# Substitutions in a minibinder against an archaeal peptidase A2 domain

The starting design was a 64-residue minibinder for which the prediction found no reliable placement on its target, a peptidase A2 domain-containing protein from Euryarchaeota. All structures and outcomes described here were computed, and none was measured experimentally.

Target sequence (possibly one domain of the protein): MPEKTFNYKEGKSDLFTKVKRPLIDIEAFSESRNIWVLLYEVLADTGADISIFPRIIGRLIFNDITDGKQIEIRGVVPYSRLICYLHKVKVRINGRNFTMPVAVADSDDAPLILGRVNGLDLFDASFLKGKKVKIKWE

Starting binder sequence: EPRVFDFSFAYRFFRRLRRFARGDGEPLDVFVELLELFMDSGASEEAVERLFRFFADYARRRRQ

Folding the sequences together gives this model.
């Protein structure tokens, strides 16, 4: 099937108490362990240039996260900084494989995000009335 | 034929464990090292879930 629909998932919000977010399922391949790691609550974020894995996810996927090129990712606030290590990771969504750049954060507080470059931009993505996100191949 | 390991449940427990361990990083570091050892040994999803439940219960009891 060349498409997959995910329901938004409810989460806590400091401002609105509860919100629904476009969270999708992604499998990321750990070459060092020869396994696919299923990640359930990955934010489909059209506003992020690059995908972000929190540190613990990076440690499951990569043997040593510091092998990647160190980069900084700035947040919404101009002076906030997130130190990351740039890697490439094989992933799949509903059986469709691709390789994408990922910024592995040096923080377990970092968000788990599917960003645009060689990620969301590979698909037609539809965000439907705050309830569903549809990922379509070709 | 690589297997699929569902880390979603374990990741939610990790986030809870980290909150309980605030101000004390050593138990969290030990937990992550054990998790990596379990994953390297090919542990089942059930084994990892039992490990997570043990540490979550341990951390809660220490805070009470």
């Amino acid at each position: 099937m060349p498409e997959k629909t995910f329901n938004y998932k409810e989460g806590k919000s400091d401002l609105f108490t509860k919100v629904k977010r476009p969270l999708i399922d992604i499998e990321a391949f750990s070459e060092s362990r020869n396994i696919w790691v299923l990640l359930y609550e990955v934010l489909a974020d059209t506003g992020a240039d690059i995908s972000i894995f929190p540190r613990i996810i990076g440690r499951l996927i990569f043997n040593d996260i510091t092998d990647g090129k160190q980069i900084e990712i700035r947040g919404v606030v101009p002076y906030s900084r997130l130190i990351c290590y740039l890697h490439k990771v094989k992933v799949r969504i509903n059986g469709r494989n691709f390789t994408m750049p990922v910024a592995v954060a040096d923080s377990d507080d970092a968000p788990l995000i599917l960003g645009r470059v060689n990620g969301l931009d590979l698909f037609d993505a539809s965000f439907l009335k705050g309830k569903k996100v549809k990922i379509k191949w070709e | 034929e690589p297997r699929v390991f569902d880390f979603s449940f374990a990741y939610r427990f990790f986030r809870r464990l980290r909150r309980f361990a605030r101000g004390d990083g050593e138990p969290l570091d030990v937990f992550v090292e054990l998790l990596e050892l379990f994953m390297d040994s090919g542990a089942s999803e059930e084994a990892v879930e039992r490990l997570f439940r043990f540490f979550a219960d341990y951390a809660r009891r220490r805070r009470q």

Each variant was made from the running best and compared with it. Substitutions always refer to the binder.

## Variant 1

With F14R, V32N and E36V, predicted binding was stronger, and this variant became the running best. The binder now had a defined pose. Arg14, in its first helix, hydrogen-bonded to the backbone of target Asp108 and formed a salt bridge with target Asp109. In its second helix, Asn32 lay against target Ile56 and hydrogen-bonded to target Asp108, while Val36 rested on target Arg59. The individual contributions could not be separated.

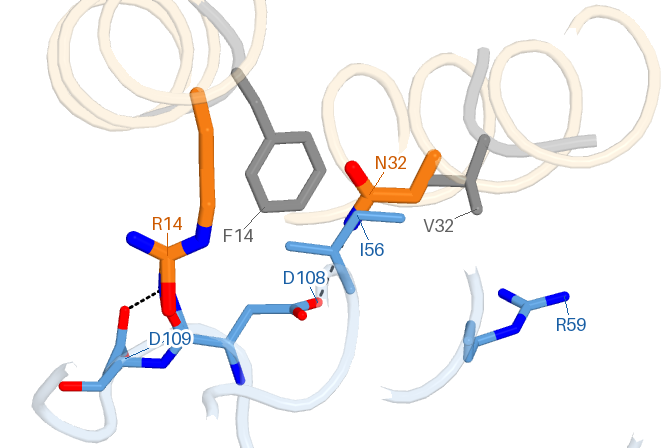
F14R and V32N near target Ile56, Arg59, Asp108 and Asp109, with old side chains in gray, new ones in orange and target residues in blue. Only one of the repeated predictions is pictured each time, with dashes for its possible hydrogen bonds; the discussion ignores those that don't recur across predictions.

## Variant 2

M39E was predicted to be harmful and was discarded. Met39, in the binder's second helix, had packed against target Leu60, and with glutamate there the binder had no reliable placement. A charged group was probably a poor partner for this hydrophobic surface.

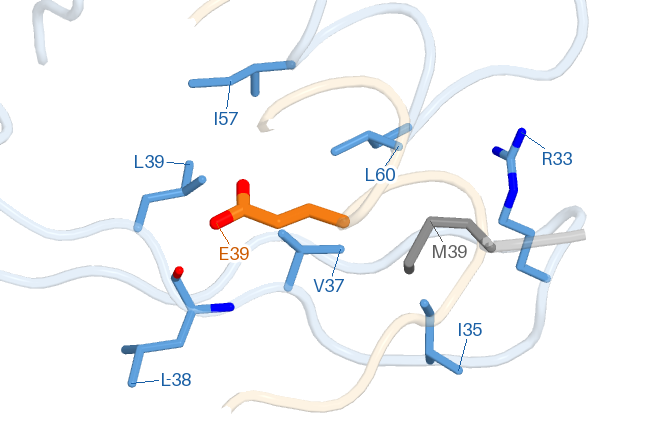
M39E, laid onto the earlier design's pose, with target Ile35, Val37, Ile57 and Leu60 among the residues drawn.

## Variant 3

Combining D6V and E33W made predicted affinity much lower, and neither was kept. Asp6, in the binder's strand, had contacted target Leu38 and Tyr40, while Glu33, in its second helix, had formed a salt bridge with target Arg59. Both acids became hydrophobic and the pose turned uncertain; either change could have been responsible.

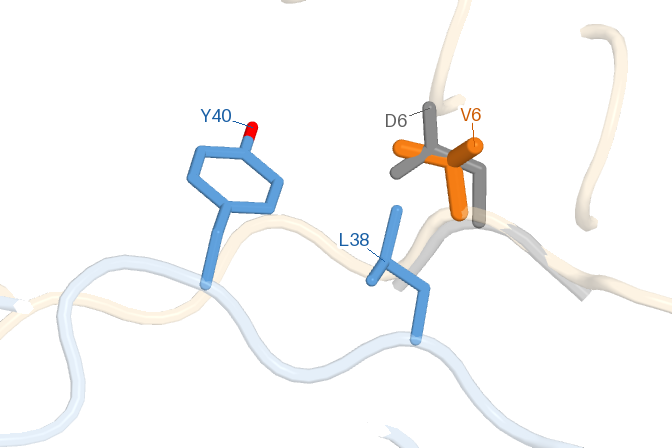
D6V with target Leu38 and Tyr40.

## Variant 4

The modelled interface improved with V36I and M39V, and both were carried forward. Binder Val36 had touched only target Arg59, whereas the longer Ile36 also reached target Ile56 and Leu60. Binder Val39 retained methionine's contact with that leucine. Elsewhere, binder Pro2 gained target Trp36 and binder Leu35 lost target Leu60. The branched pair may have fitted the hydrophobic face of the target helix more snugly.

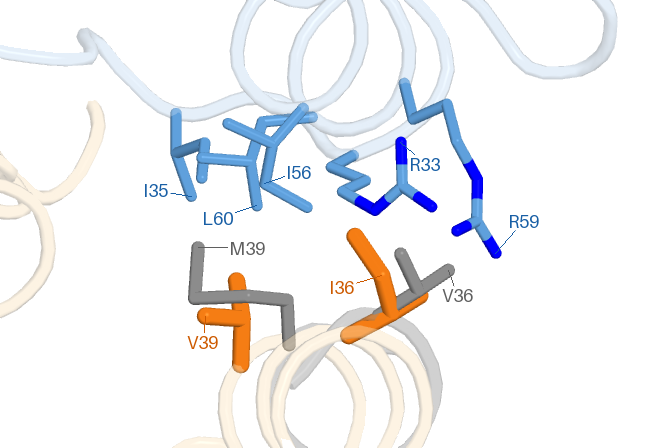
V36I and M39V with target Arg33, Ile35, Ile56, Arg59 and Leu60.

## Variant 5

F7R, R15K and R18M together left predicted binding far weaker and were rejected. Phe7, just after the binder's strand, had nestled among target Val37, Leu39, Ile56, Ile57 and Leu60. In the binder's first helix, Arg15 had grazed target Glu41 and Arg18 had paired with target Asp109. No dependable pose remained. Placing a charge in the hydrophobic pocket was a plausible cause, although the loss of Arg18 may also have mattered.

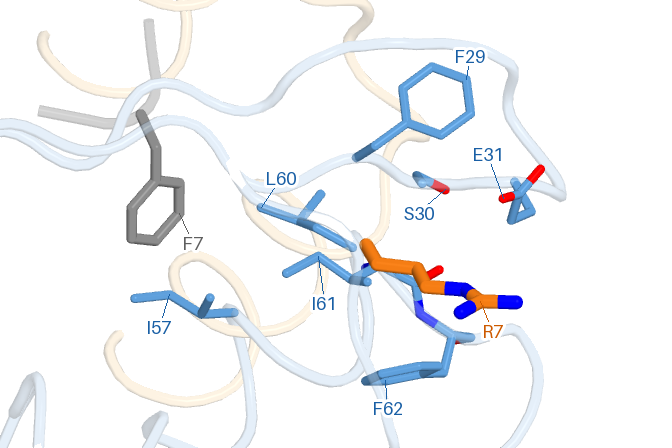
F7R, laid onto the earlier design's pose, with target Phe29, Ile57, Leu60 and Ile61 among the residues drawn.

## Variant 6

When V4H and I36Y were introduced, the modelled interface deteriorated sharply, and the running best stood. Val4, in the binder's strand, had only brushed target Glu27, Trp36, Leu38 and Arg92, whereas binder Ile36 had packed against the target helix. The variant could not be placed reliably. Tyrosine may have been too bulky, but its effect was not isolated.

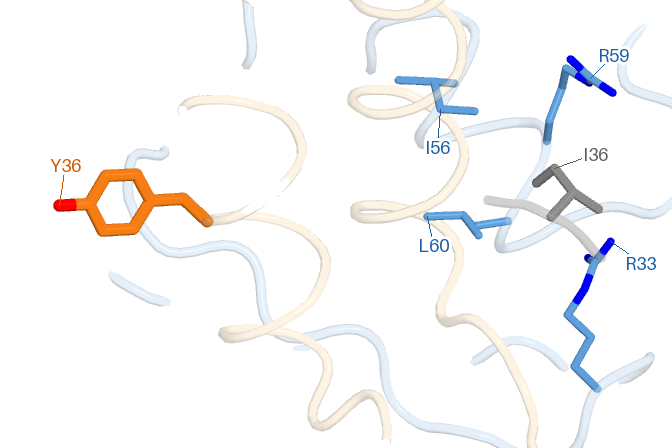
I36Y, laid onto the earlier design's pose, with target Arg33, Ile56, Arg59 and Leu60.

## Variant 7

The pair R3Y and I36A was predicted to be very harmful and was dropped. Arg3, in the binder's N-terminal loop, had rested on target Ile35 and made a backbone hydrogen bond with target Trp36. The variant had no settled pose. Alanine at binder position 36 would have covered less of the target helix than isoleucine, though R3Y could have shared the cost.

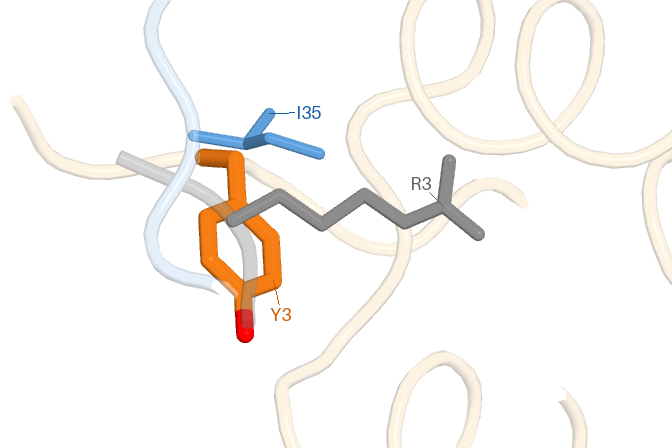
R3Y with target Ile35.

## Variant 8

After E1F and D6F, predicted affinity was far lower, so neither was retained. Binder Glu1 had formed a salt bridge with target Arg92, and binder Asp6 had lain against target Leu38. Phenylalanine could not preserve the charge pair, and the placement became uncertain. As in variant 3, the removal of Asp6 was confounded with another substitution.

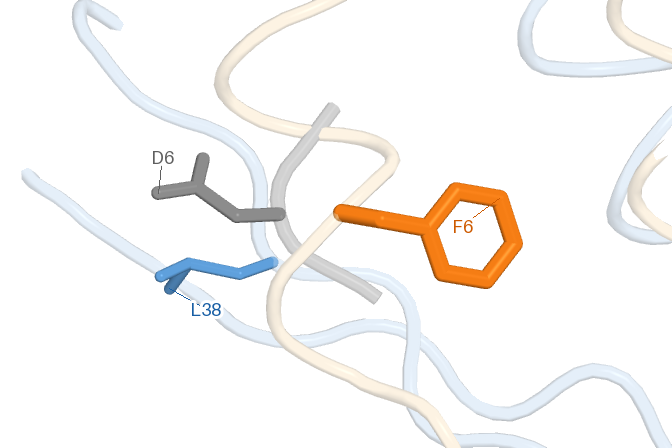
D6F with target Leu38.

## Variant 9

F7M, R14F and A56V gave stronger predicted binding and a new running best. Binder Met7 kept phenylalanine's pocket contacts and its backbone hydrogen bond to target Leu38. Binder Phe14, the starting residue restored, gave up arginine's hydrogen bond to target Asp108 but packed on both that residue and target Ile56. Val56, in the binder's third helix, made no persistent target contact, like the alanine before it.

Binder Tyr11 gained target Pro54 and Ile56, and binder Phe5 gained target Leu60. Binder Ile36 lost those isoleucine and leucine contacts, and binder Asn32 lost its hydrogen bond to target Asp108. Redistributed hydrophobic packing may have explained the gain.

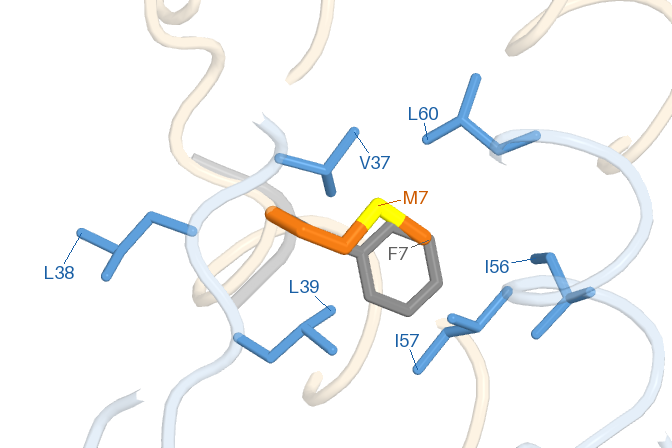
F7M with target Val37, Leu38, Leu39, Ile56, Ile57 and Leu60.

## Variant 10

L28F alone lowered predicted affinity and was not adopted. Leu28, in the binder's second helix, had touched target Asp108, but phenylalanine found no lasting partner. Binder Asn32 regained its hydrogen bond, while binder Tyr11 and Phe31 left target Ile56 and binder Phe5 left target Leu60. The larger ring may have shifted the helices away from their hydrophobic contacts.

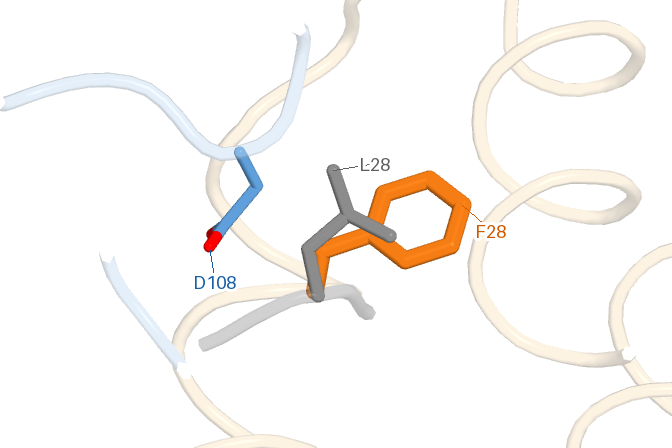
L28F with target Asp108.

## Variant 11

Predicted binding was much weaker with F14V, E33Y and I36D, and the set was discarded. Binder Phe14 had spanned target Ile56 and Asp108, while binder Glu33 and Ile36 had engaged target Arg59 through charge and packing, respectively. No credible pose emerged. Loss of hydrophobic bulk at two positions and of the existing salt bridge could each have contributed.

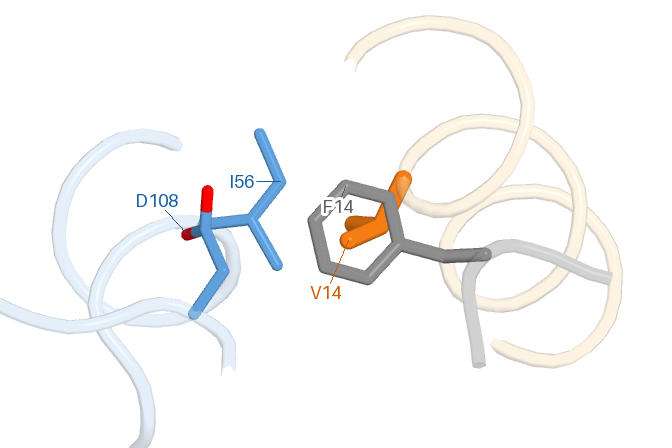
F14V with target Ile56 and Asp108.

## Variant 12

On its own, D6Y caused a large deterioration of the modelled interface and was rejected. Binder Tyr6 lost aspartate's contact with target Leu38 and made no stable replacement. Binder Phe5, Tyr11 and Phe31 also lost hydrophobic contacts, although binder Asn32 and Ile36 recovered earlier ones. Together with variants 3 and 8, this suggested a preference for a small polar residue at the end of the binder's strand, for reasons the contacts did not fully explain.

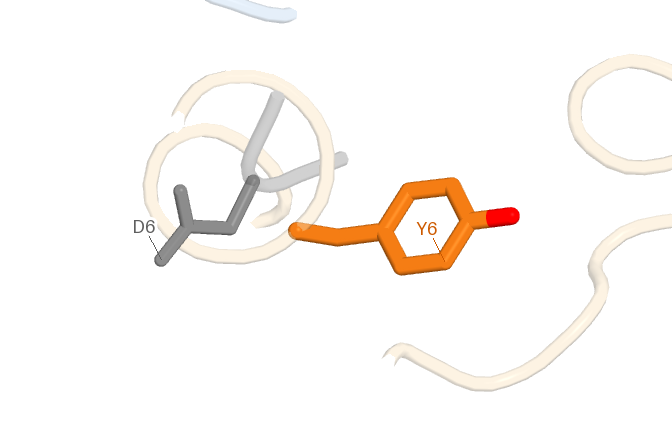
D6Y, with the old binder laid onto the new pose and no target residue close enough to be drawn.

## Variant 13

The combination V4K, Y11D and E33N was predicted to be strongly harmful and was not kept. Binder Lys4 exchanged valine's packing on target Trp36 for contact with target Leu38 and a salt bridge to target Glu27, but approached the like-charged target Arg92. Binder Asp11 lost all of tyrosine's contacts with target Pro54, Ile56, Ile57 and Leu112. Binder Asn33 hydrogen-bonded to target Arg59 in place of the salt bridge. Removing the aromatic ring seemed the likeliest cost, though it was not tested separately.

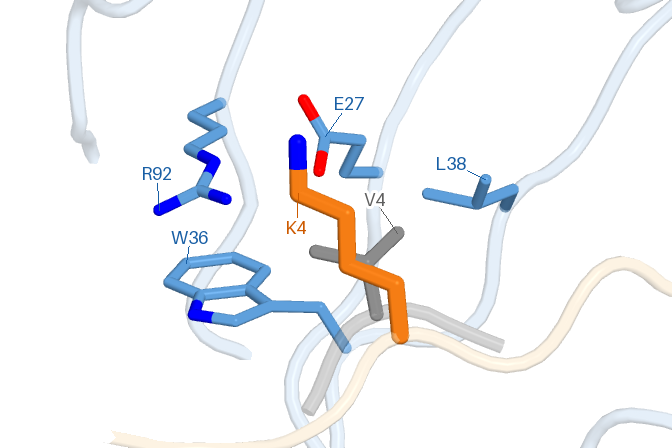
V4K with target Glu27, Trp36, Leu38 and Arg92.

## Variant 14

With F5Y and R15K, predicted affinity was lower, and the running best was unchanged. Binder Tyr5 preserved the backbone hydrogen bonds to target Trp36 and Leu38 but lost phenylalanine's contact with target Leu60. Binder Lys15 kept the salt bridge to target Glu41, and binder Asp40 stopped packing on target Arg33. The added hydroxyl may have suited its nonpolar surroundings poorly, but lysine could not be excluded as a cause.

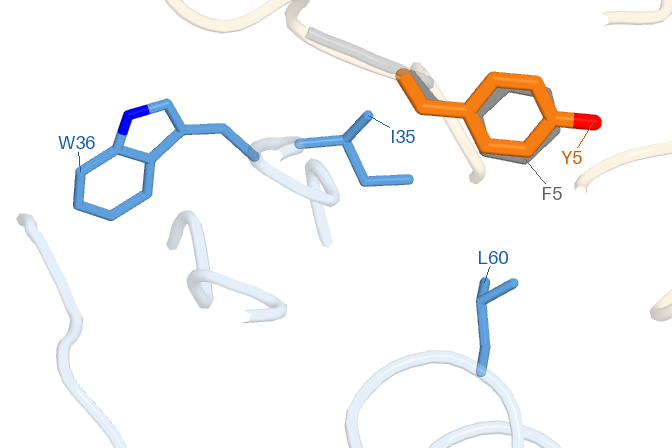
F5Y with target Ile35, Trp36 and Leu60.

## Variant 15

E33N by itself was predicted to be helpful and was carried forward. The binder's salt bridge to target Arg59 became a hydrogen bond, and binder Asp40 ceased packing on target Arg33. These changes did not explain the gain, but suggested that a neutral polar partner sufficed. They also pointed, with this outcome, to V4K or Y11D as the liability in variant 13.

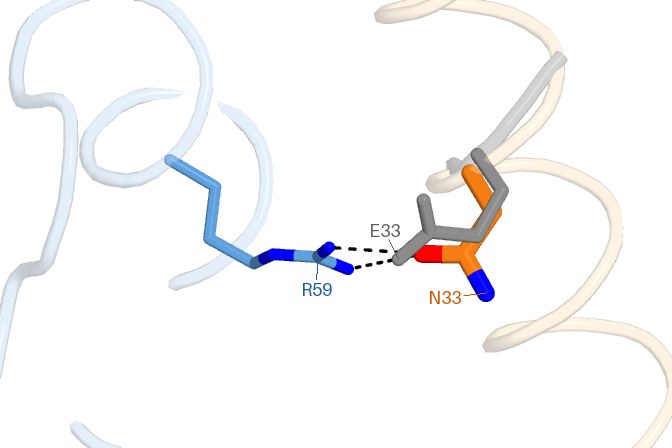
E33N with target Arg59.

## Variant 16

G23N, L28A and V30E made predicted binding far weaker and were dropped. Binder positions 23, in a loop, and 30, in the second helix, had no sustained target contact before or after. Binder Ala28 lost leucine's contact with target Asp108, and binder Arg18 lost its hydrogen bond to that residue's backbone. Binder Phe5 and Phe31 lost packing, while Asn32 and Ile36 regained contacts. Either the shortened side chain or altered binder folding could have been responsible.

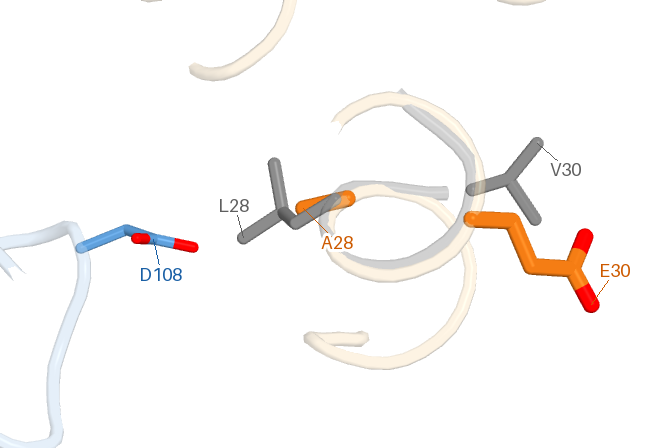
L28A and V30E with target Asp108.

## Variant 17

Predicted affinity was higher with N32I and F52L, which entered the running best. Like asparagine, binder Ile32 packed on target Ile56 and Arg59, but its nonpolar side chain probably suited them better. Position 52, in the binder's third helix, stayed clear of the target. Two like-charge approaches also disappeared: binder Arg19 with target Lys12, and binder Asp29 with target Asp108. Neither substitution could be credited alone.

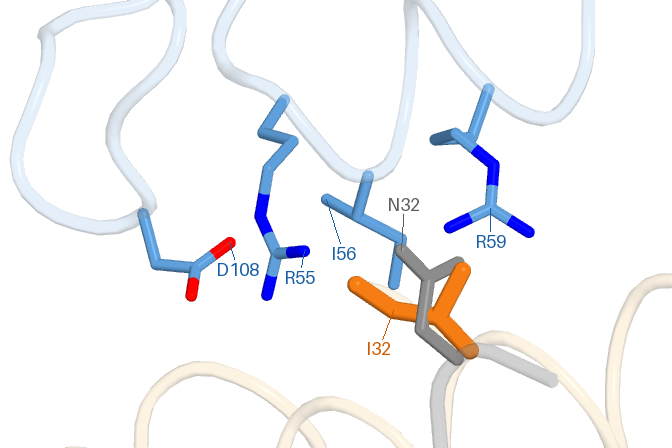
N32I with target Arg55, Ile56, Arg59 and Asp108.

## Variant 18

A43L improved the modelled interface and was retained. Neither residue at this binder loop position touched the target consistently, and the only contact change was that binder Phe5 left target Leu60. The contacts therefore offered no explanation, although an effect on the binder's own fold was possible.

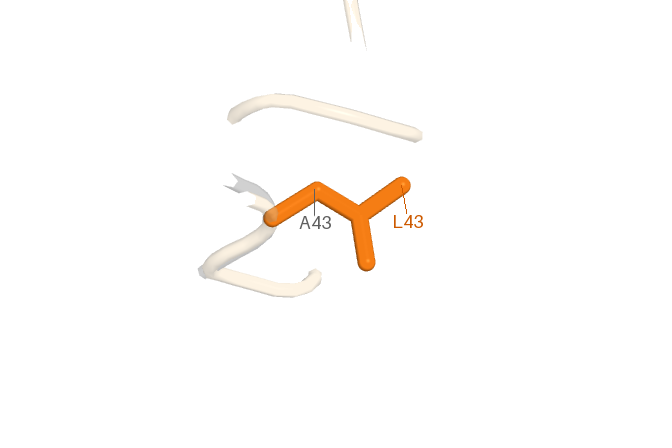
A43L, with no target residue close enough to be drawn.

## Variant 19

F14R made predicted binding much weaker and was rejected. Binder Arg14 still touched target Ile56 and Asp108 and added a hydrogen bond to the latter's backbone. However, binder Arg18 lost its own hydrogen bond and packing there, and binder Tyr11 traded target Ile56 for Ile57. The two arginines may have competed for one site. Phenylalanine was preferred in this background, so the gain in variant 1 may have come from the accompanying substitutions or depended on different neighbors.

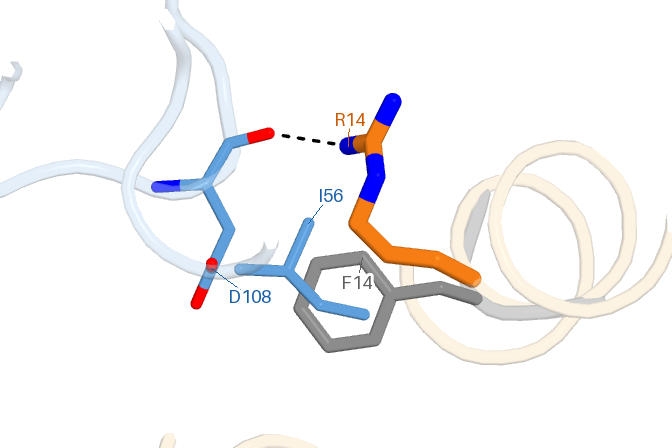
F14R with target Ile56 and Asp108.

## The final design and the target's preferences

Variant 18 was the overall best, with a confidently modelled interface and far stronger predicted binding than the start. It carried F7M, V32I, E33N, E36I, M39V, A43L, F52L and A56V.

Final binder sequence: EPRVFDMSFAYRFFRRLRRFARGDGEPLDVFINLLILFVDSGLSEEAVERLLRFFVDYARRRRQ

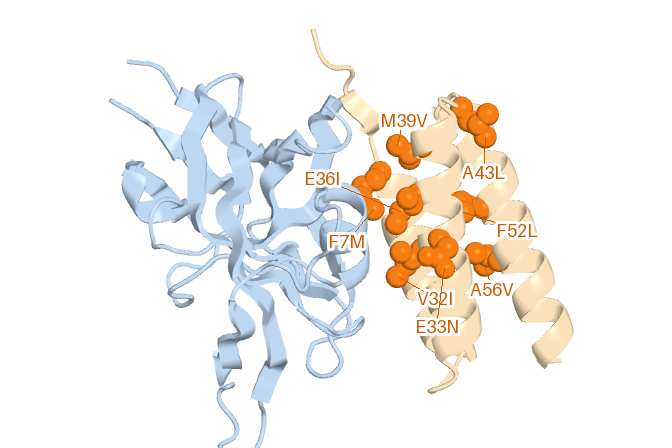
The whole final complex, with the target in pale blue, the binder in pale orange and side chains differing from the start as orange spheres.

The predictions favored backbone pairing of binder residues 3, 5 and 7 with the target strand at Trp36 and Leu38, alongside a hydrophobic residue, Met7, in the pocket formed by target Val37, Leu39, Ile56, Ile57 and Leu60. Binder Tyr11 and Phe14 supplied aromatic packing around target Ile56, while aliphatic residues at binder positions 32, 35, 36 and 39 covered target Ile56, Arg59 and Leu60.

Polar contacts bordered this core. Binder Arg15 paired with target Glu41, Arg18 with the target's Asp108–Asp109 loop, Asp29 with target Arg55, and Asp40 with target Arg33. Neutral Asn33 was favored over glutamate beside target Arg59.

Single substitutions in the binder argued against tyrosine in place of Asp6, arginine in place of Phe14, phenylalanine in place of Leu28, and glutamate at position 39. Less directly, the combined variants argued against charges at positions 7 and 11, and against very small, aromatic or acidic residues at position 36. Overall, the predictions favored preserving well-fitted hydrophobic packing, and an extra hydrogen bond or salt bridge did not make up for disturbing it.